# Minibinder variants against an autophagy-related protein

Target, an autophagy-related protein: MAKSSFKLEHPLERRQAEAGRIREKYPDRIPVIVEKAERSDIPDIDKKKYLVPADLTVGQFVYVVRKRIKLSAEKAIFVFVKNTLPPTAALMSAIYEENRDEDGFLYMTYSRENTFGSPLLLA

Starting binder: QRMTEAERQREYERVRKENPNYVVARRLNRAELRAIKRHMTREFRRYQRQLRGAGGNGRLRRRARFLLGQLAPFLANLDRQLQ

A model of the two together, with the target as the first chain:
Amino acid sequence: MAKSSFKLEHPLERRQAEAGRIREKYPDRIPVIVEKAERSDIPDIDKKKYLVPADLTVGQFVYVVRKRIKLSAEKAIFVFVKNTLPPTAALMSAIYEENRDEDGFLYMTYSRENTFGSPLLLA
Amino acid sequence: QRMTEAERQREYERVRKENPNYVVARRLNRAELRAIKRHMTREFRRYQRQLRGAGGNGRLRRRARFLLGQLAPFLANLDRQLQ
Repeated sequence: MAKSSFKLEHPLERRQAEAGRIREKYPDRIPVIVEKAERSDIPDIDKKKYLVPADLTVGQFVYVVRKRIKLSAEKAIFVFVKNTLPPTAALMSAIYEENRDEDGFLYMTYSRENTFGSPLLLA
Repeated sequence: QRMTEAERQREYERVRKENPNYVVARRLNRAELRAIKRHMTREFRRYQRQLRGAGGNGRLRRRARFLLGQLAPFLANLDRQLQ
């Protein structure tokens, strides 16, 4: 039910205009929205909006996100696109091309654990 | 196209200055790539231990195996970049 808070707070036309300006003015940057997965017990991220080099890998970007969350060194985070773990070796530009939203942003969620597996006992 | 480090730094500074409401990420230097490698190697070893010690918890075993498959090619790529 609840989706991206960024989408809830900002009309589509405004989001499209913002992403469009970025894409036109900074062709080597990917506009990304990063938000916490609803059921995660991880701290909220302090900033949602990112401009990411197109040639950064997914794994390198996960490291950037991790540093902003102030998570203890022993805890992992997972970053998802459309409820799927993207390949960590993939370029952010490739992920963007395949997964960008209709508004022109790439949406990613983070959590402490991979919560998208199917538990037989709960079905 | 060959951007120098100076050109990359100027691009980063320009984008950051013009977009204060965004976090502007930059390309990572060798020290930062080494830090990522150390961190992800620790995670890789953690999932290997989970796989060995999961006992009867099939869900944890499947997730650990999946995540190891995601991390292995990433670590191999980092090793090539750091050579």

All structures were computer models, and the effects on binding were predicted from them rather than measured.

## 1. Phe66Glu

Phe66Glu, in binder helix 3, ranked about level with the starting design, which remained the incumbent. The phenyl ring had rested against target Leu85, whereas glutamate found no lasting partner. That hydrophobic contact appeared dispensable.

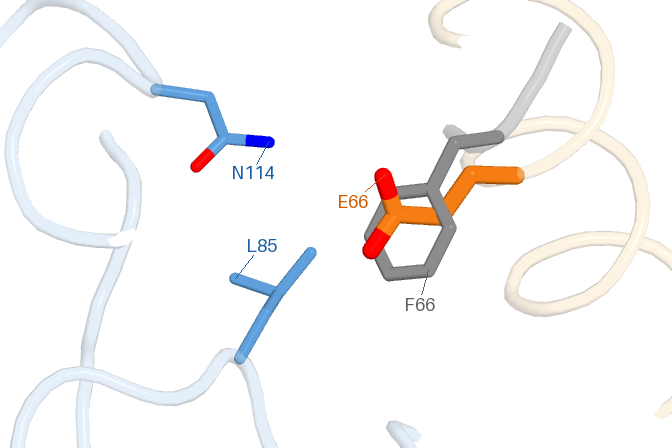
Phe66Glu near target Leu85 and Asn114, with the old side chain gray, the new one orange and target residues blue. Throughout, dashed lines are the polar contacts of just the one model drawn; the text counts only contacts that most of the models share.

## 2. Leu71Tyr

Leu71Tyr, also in helix 3, ranked higher and became the incumbent. Leucine had grazed target Thr88, and the larger tyrosine also brushed Phe78. Binder Phe74 gained contact with target Ala89, while the backbone of binder Gln70 lost its hydrogen bond to Thr88. Since the tyrosine's own contacts were light, the benefit may have come from how the helix settled.

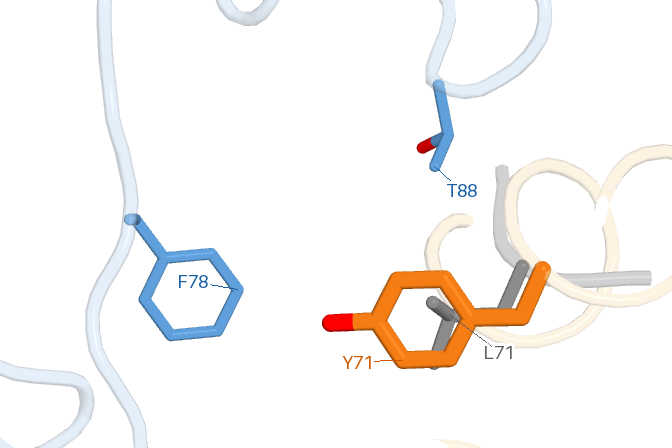
Leu71Tyr with target Phe78 and Thr88.

## 3. Asn19Phe

In the loop after helix 1, Asn19Phe left the ranking about the same and was not kept. Phenylalanine retained the packing against target Tyr26 and Leu51 and reached Ile22, but gave up the hydrogen bond to Tyr26. Extra nonpolar contact may have offset the polar loss.

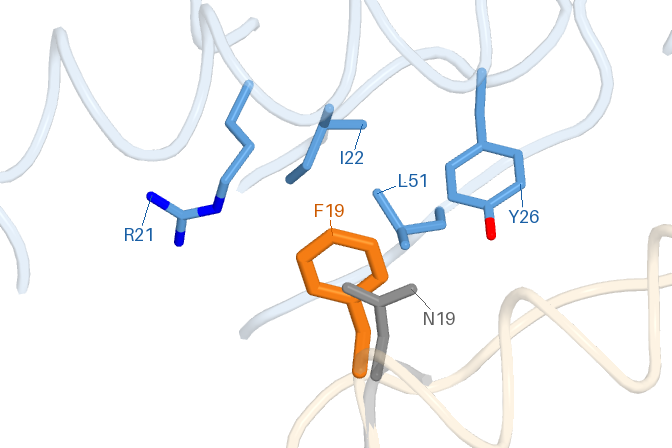
Asn19Phe with target Arg21, Ile22, Tyr26 and Leu51.

## 4. Arg14Asp

The helix 1 variant Arg14Asp ranked alongside the incumbent without replacing it. Arginine had skimmed target Lys25 and Tyr26; aspartate skimmed only Tyr26, and binder Asn19 stopped packing against that ring. Position 14 was probably too peripheral for a charge reversal to matter.

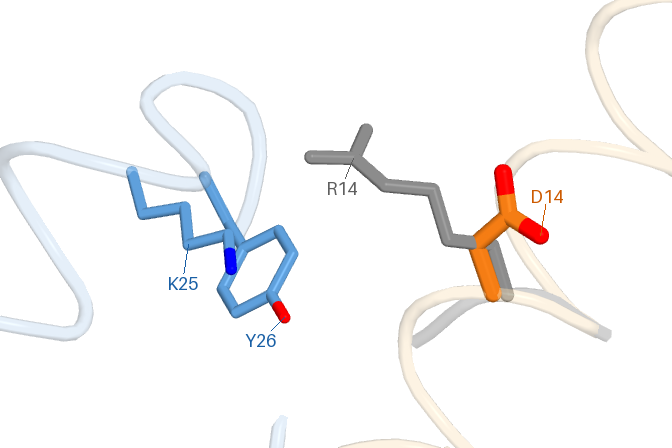
Arg14Asp beside target Lys25 and Tyr26.

## 5. Glu43Asp

Shortening a helix 2 side chain with Glu43Asp lowered the ranking. Glutamate had lightly touched target Glu74 and Ala76, while aspartate held no stable contact. Binder Leu67 also left target Phe78, and binder Gln70 traded a side-chain hydrogen bond to target Thr88 for one from its backbone. These changes apparently outweighed new hydrogen bonds from binder His39 to target Arg66 and Ala73.

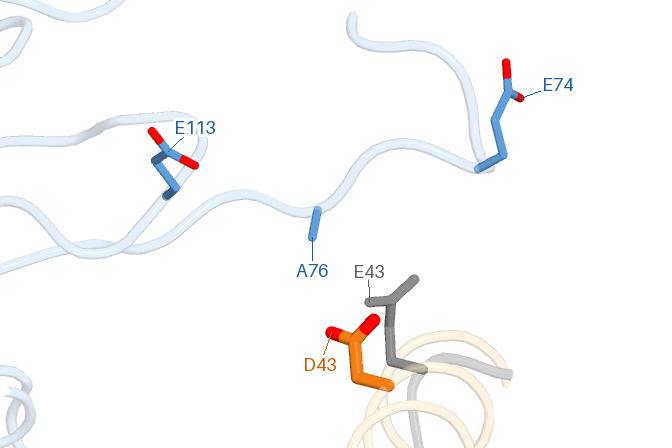
Glu43Asp with target Glu74, Ala76 and Glu113.

## 6. Phe66Trp

Phe66Trp ranked far lower than the incumbent. Tryptophan lay against target Leu85 just as phenylalanine had, but binder Ile36 lost target Gln60, binder Phe74 lost target Ala89, and binder Gln70 again swapped a side-chain bond to target Thr88 for a backbone one. As glutamate had been tolerated here, the likely problem was the bulky indole shifting the binder.

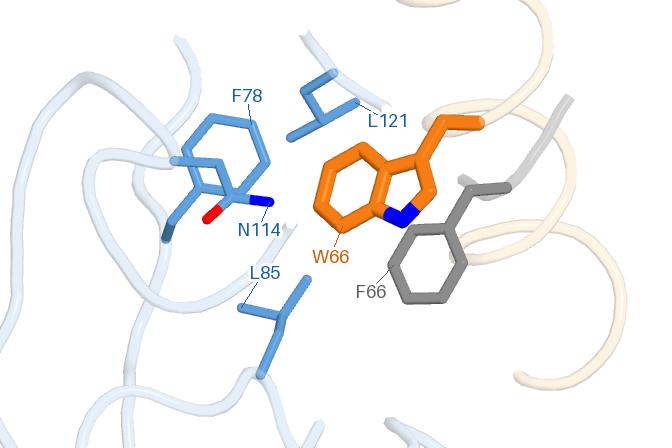
Phe66Trp with target Phe78, Leu85, Asn114 and Leu121.

## 7. Arg63Met

Arg63Met, in helix 3, made little difference to the ranking and was set aside. A glancing contact with target Phe78 gave way to methionine packing against target Phe116, which binder Phe66 also met. The added hydrophobic contact brought no clear predicted gain.

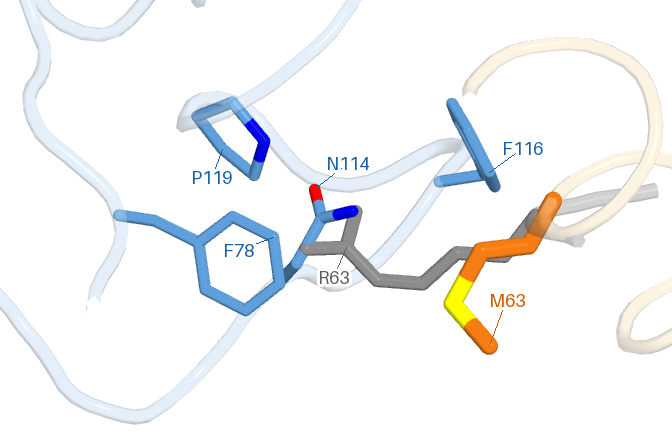
Arg63Met with target Phe78, Asn114, Phe116 and Pro119.

## 8. Tyr47Phe

With Tyr47Phe in helix 2, the design ranked lower. Tyrosine had just reached target Phe78 and Glu113, and without its hydroxyl the ring had no persistent contact. Binder Phe74 exchanged target Ala89 for Gln60, and binder Gln70 again traded a side-chain bond to target Thr88 for a backbone one. The hydroxyl may have helped position the helices on the target.

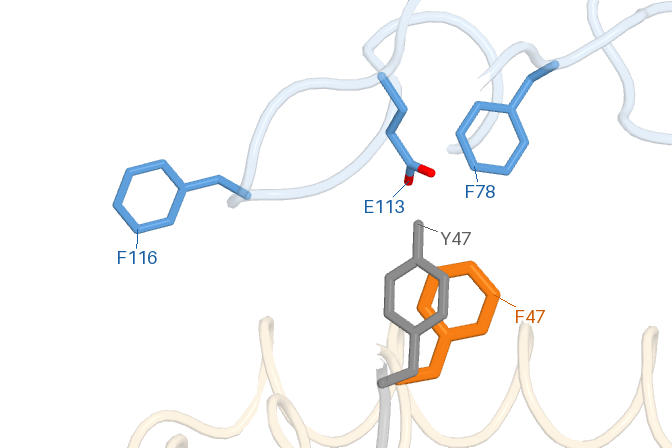
Tyr47Phe near target Phe78, Glu113 and Phe116.

## 9. Leu28Phe

Leu28Phe, in the loop before helix 2, ranked lower. Leucine had packed against target Gln60, and phenylalanine added Leu56 and Val64. However, binder Leu33 and Ile36 both lost Gln60, and binder Gln70 lost its bond to the backbone of target Thr88, bonding to that residue through its own backbone instead. The ring seemed to win contacts at the expense of other residues.

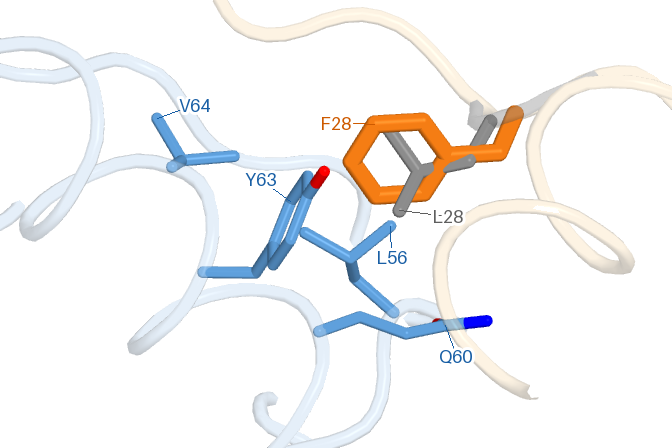
Leu28Phe with target Leu56, Gln60, Tyr63 and Val64.

## 10. Phe74Asn

The helix 3 mutation Phe74Asn ranked below the incumbent. Phenylalanine had covered target Gly59, Thr88 and Ala89. Asparagine kept the latter pair and hydrogen-bonded to the side chain and backbone of Thr88, but binder Gln70 lost its equivalent bonds. In effect the polar contacts changed hands, probably leaving nothing to compensate for the missing ring over Gly59.

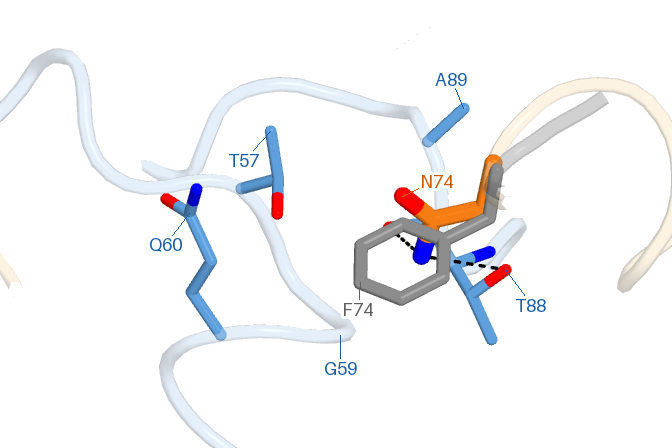
Phe74Asn with target Thr57, Gly59, Gln60, Thr88 and Ala89.

## 11. Asn21His

The ranking held steady with the loop mutation Asn21His, so the incumbent stayed. Both side chains made only faint contact with target Lys49, suggesting that this position contributed little.

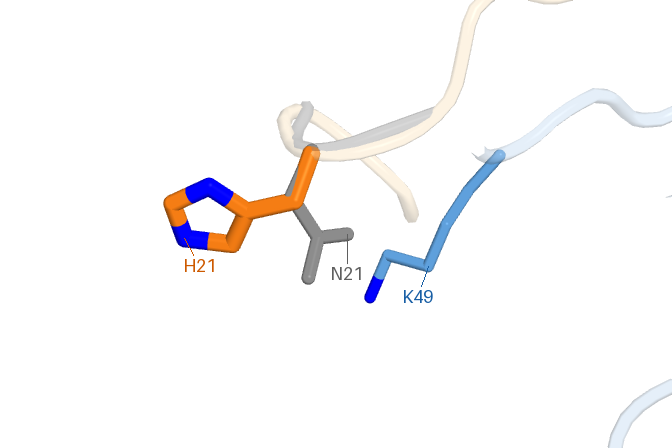
Asn21His beside target Lys49.

## 12. Tyr22Glu

Tyr22Glu, in the same loop, roughly tied with the incumbent and was not adopted. Tyrosine had hydrogen-bonded to target Glu18 and nestled among Ile22, Lys49, Tyr50, Leu51 and Phe105. Glutamate packed only against Lys49, forming a salt bridge while sitting near the like charge of target Glu18. The bridge may have compensated in part, but the contacts did not fully explain this tolerance.

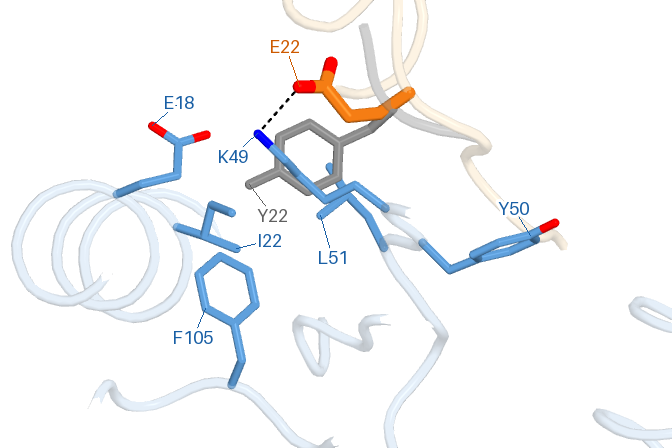
Tyr22Glu with target Glu18, Ile22, Lys49, Tyr50, Leu51 and Phe105.

## 13. Ile36Asn

Making a helix 2 position polar with Ile36Asn gave a lower rank. Isoleucine had leaned on target Gln60 and Tyr63; asparagine kept Tyr63 and bonded to the Gly59 backbone. Among other shifts, binder Gln70 replaced Phe66 against target Leu85 and lost a hydrogen bond to target Thr88. A nonpolar side chain probably suited this patch better, since burying an amide costs it contact with water.

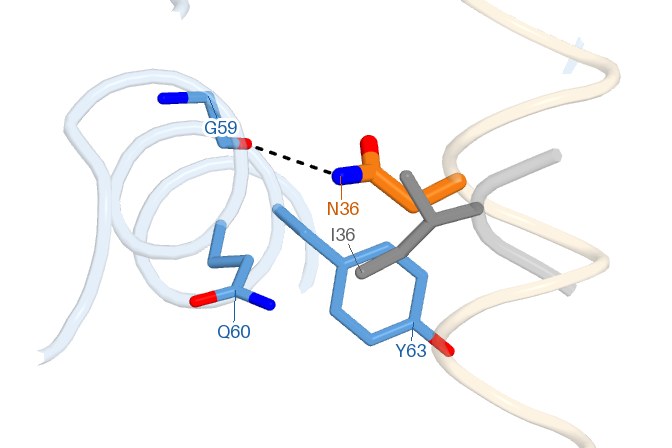
Ile36Asn with target Gly59, Gln60 and Tyr63.

## 14. Leu28Pro

Leu28Pro ranked higher and joined Leu71Tyr in a new incumbent. Proline preserved the contact with target Gln60, although binder Leu33 and Ile36 lost theirs. Farther away, binder His39 met target Tyr63, binder Arg46 bonded to the backbone of target Glu74, and binder Arg63 formed a salt bridge with target Glu113.

Proline restricts the backbone and may have set the loop so that the helices docked more favorably. Leu28Phe had shed the same Gln60 contacts, so that loss alone could not explain its lower rank.

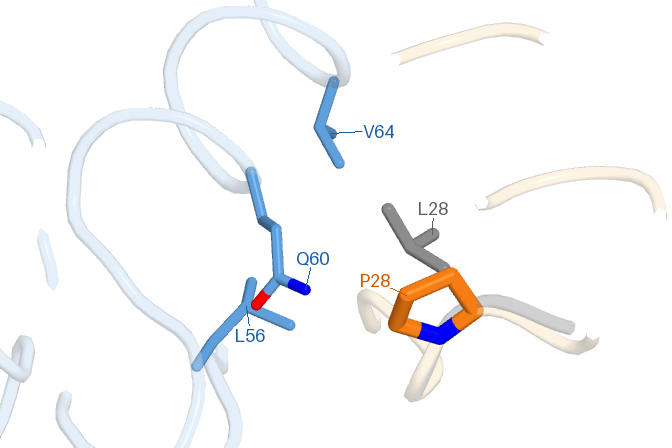
Leu28Pro with target Leu56, Gln60 and Val64.

## 15. Met40Tyr

Against the new incumbent, Met40Tyr in helix 2 ranked about even and was not retained. Methionine had lacked a regular target partner, while tyrosine lay against target Gly59 and Thr88 and bonded to the Gly59 backbone. Why these additions brought no benefit was unclear.

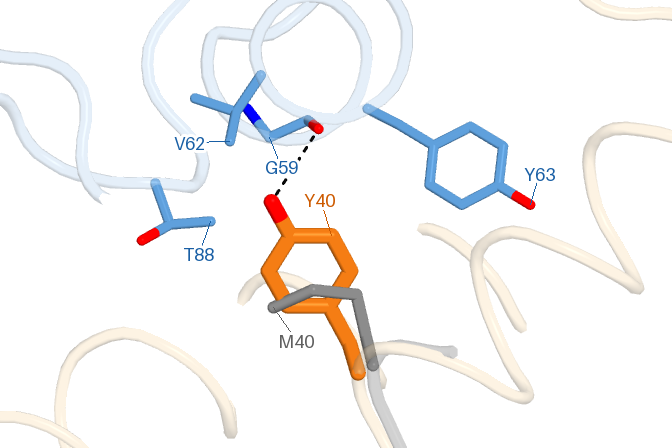
Met40Tyr with target Gly59, Val62, Tyr63 and Thr88.

## 16. Arg42Tyr

Arg42Tyr, in helix 2, scarcely moved the ranking, and the incumbent stood. A light touch on target Ala73 became packing against Glu74, while binder Gln70 slipped off target Pro87. The gain and loss may have cancelled.

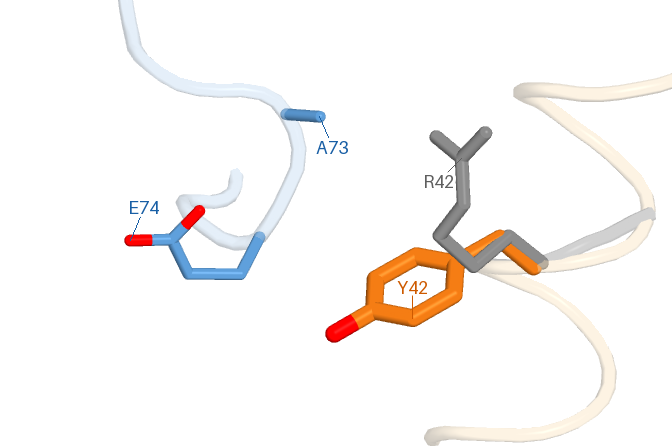
Arg42Tyr beside target Ala73 and Glu74.

## 17. Tyr22Val

The loop variant Tyr22Val ranked on a par with the incumbent and was not carried forward. Valine stayed against target Lys49, Tyr50 and Leu51 but fell short of Glu18, Ile22 and Phe105. Binder Asn19 and Val24 also lost packing against target Tyr26 and Leu51, respectively. Together with Tyr22Glu, this suggested that the loop relied less on the ring than on neighboring backbone hydrogen bonds.

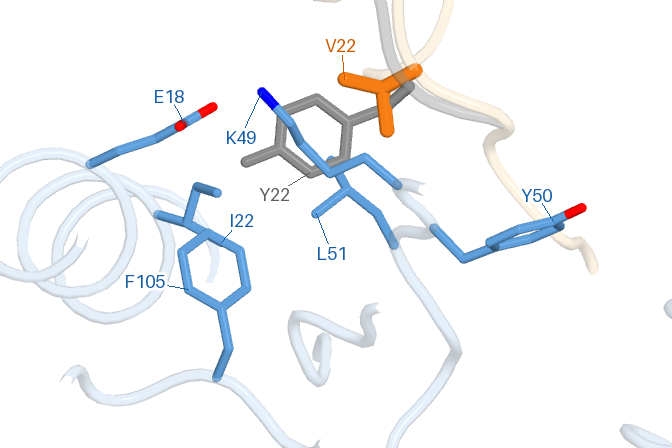
Tyr22Val with target Glu18, Ile22, Lys49, Tyr50, Leu51 and Phe105.

## The best design and what the predictions favored

The best design combined Leu71Tyr and Leu28Pro. It ranked far higher than the start, and its interface was predicted with confidence.

Final binder: QRMTEAERQREYERVRKENPNYVVARRPNRAELRAIKRHMTREFRRYQRQLRGAGGNGRLRRRARFLLGQYAPFLANLDRQLQ

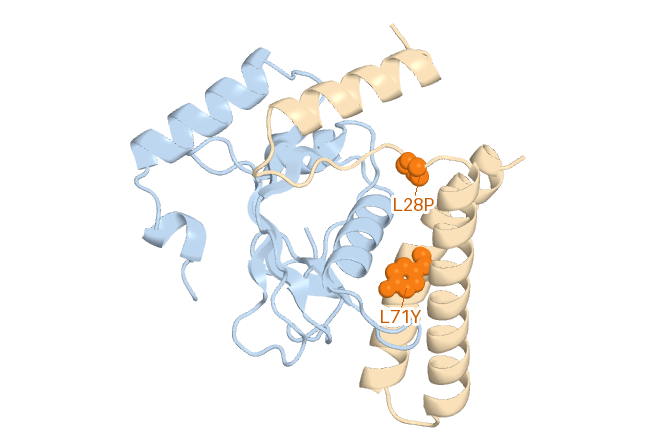
The final complex, with the target pale blue, the binder pale orange and the Leu28Pro and Leu71Tyr side chains as orange spheres.

In the models, the backbone of binder Val23 and Ala25 paired with the target strand bearing Lys49 and Leu51. Binder Glu11, Glu18 and Arg27 formed salt bridges with target Arg29, Lys25 and Asp55, respectively. None of those binder positions was varied.

Among the binder positions tested, the predictions favored proline at 28, a nonpolar side chain at 36 against target Tyr63, and aromatic rings at 71 and 74 around target Thr88. They also preferred glutamate's reach at 43 and tyrosine's hydroxyl at 47. Every lower-ranked variant lost a hydrogen bond from the binder's Gln70 side chain to target Thr88, so that pairing looked worth preserving, though no mutation tested it directly.

The predictions argued most strongly against tryptophan at 66, and also against phenylalanine at 28 and asparagine at 36 or 74. Binder positions 14, 19, 21, 22, 40, 42 and 63 tolerated the substitutions tried, and extra contacts alone did not reliably improve predicted binding.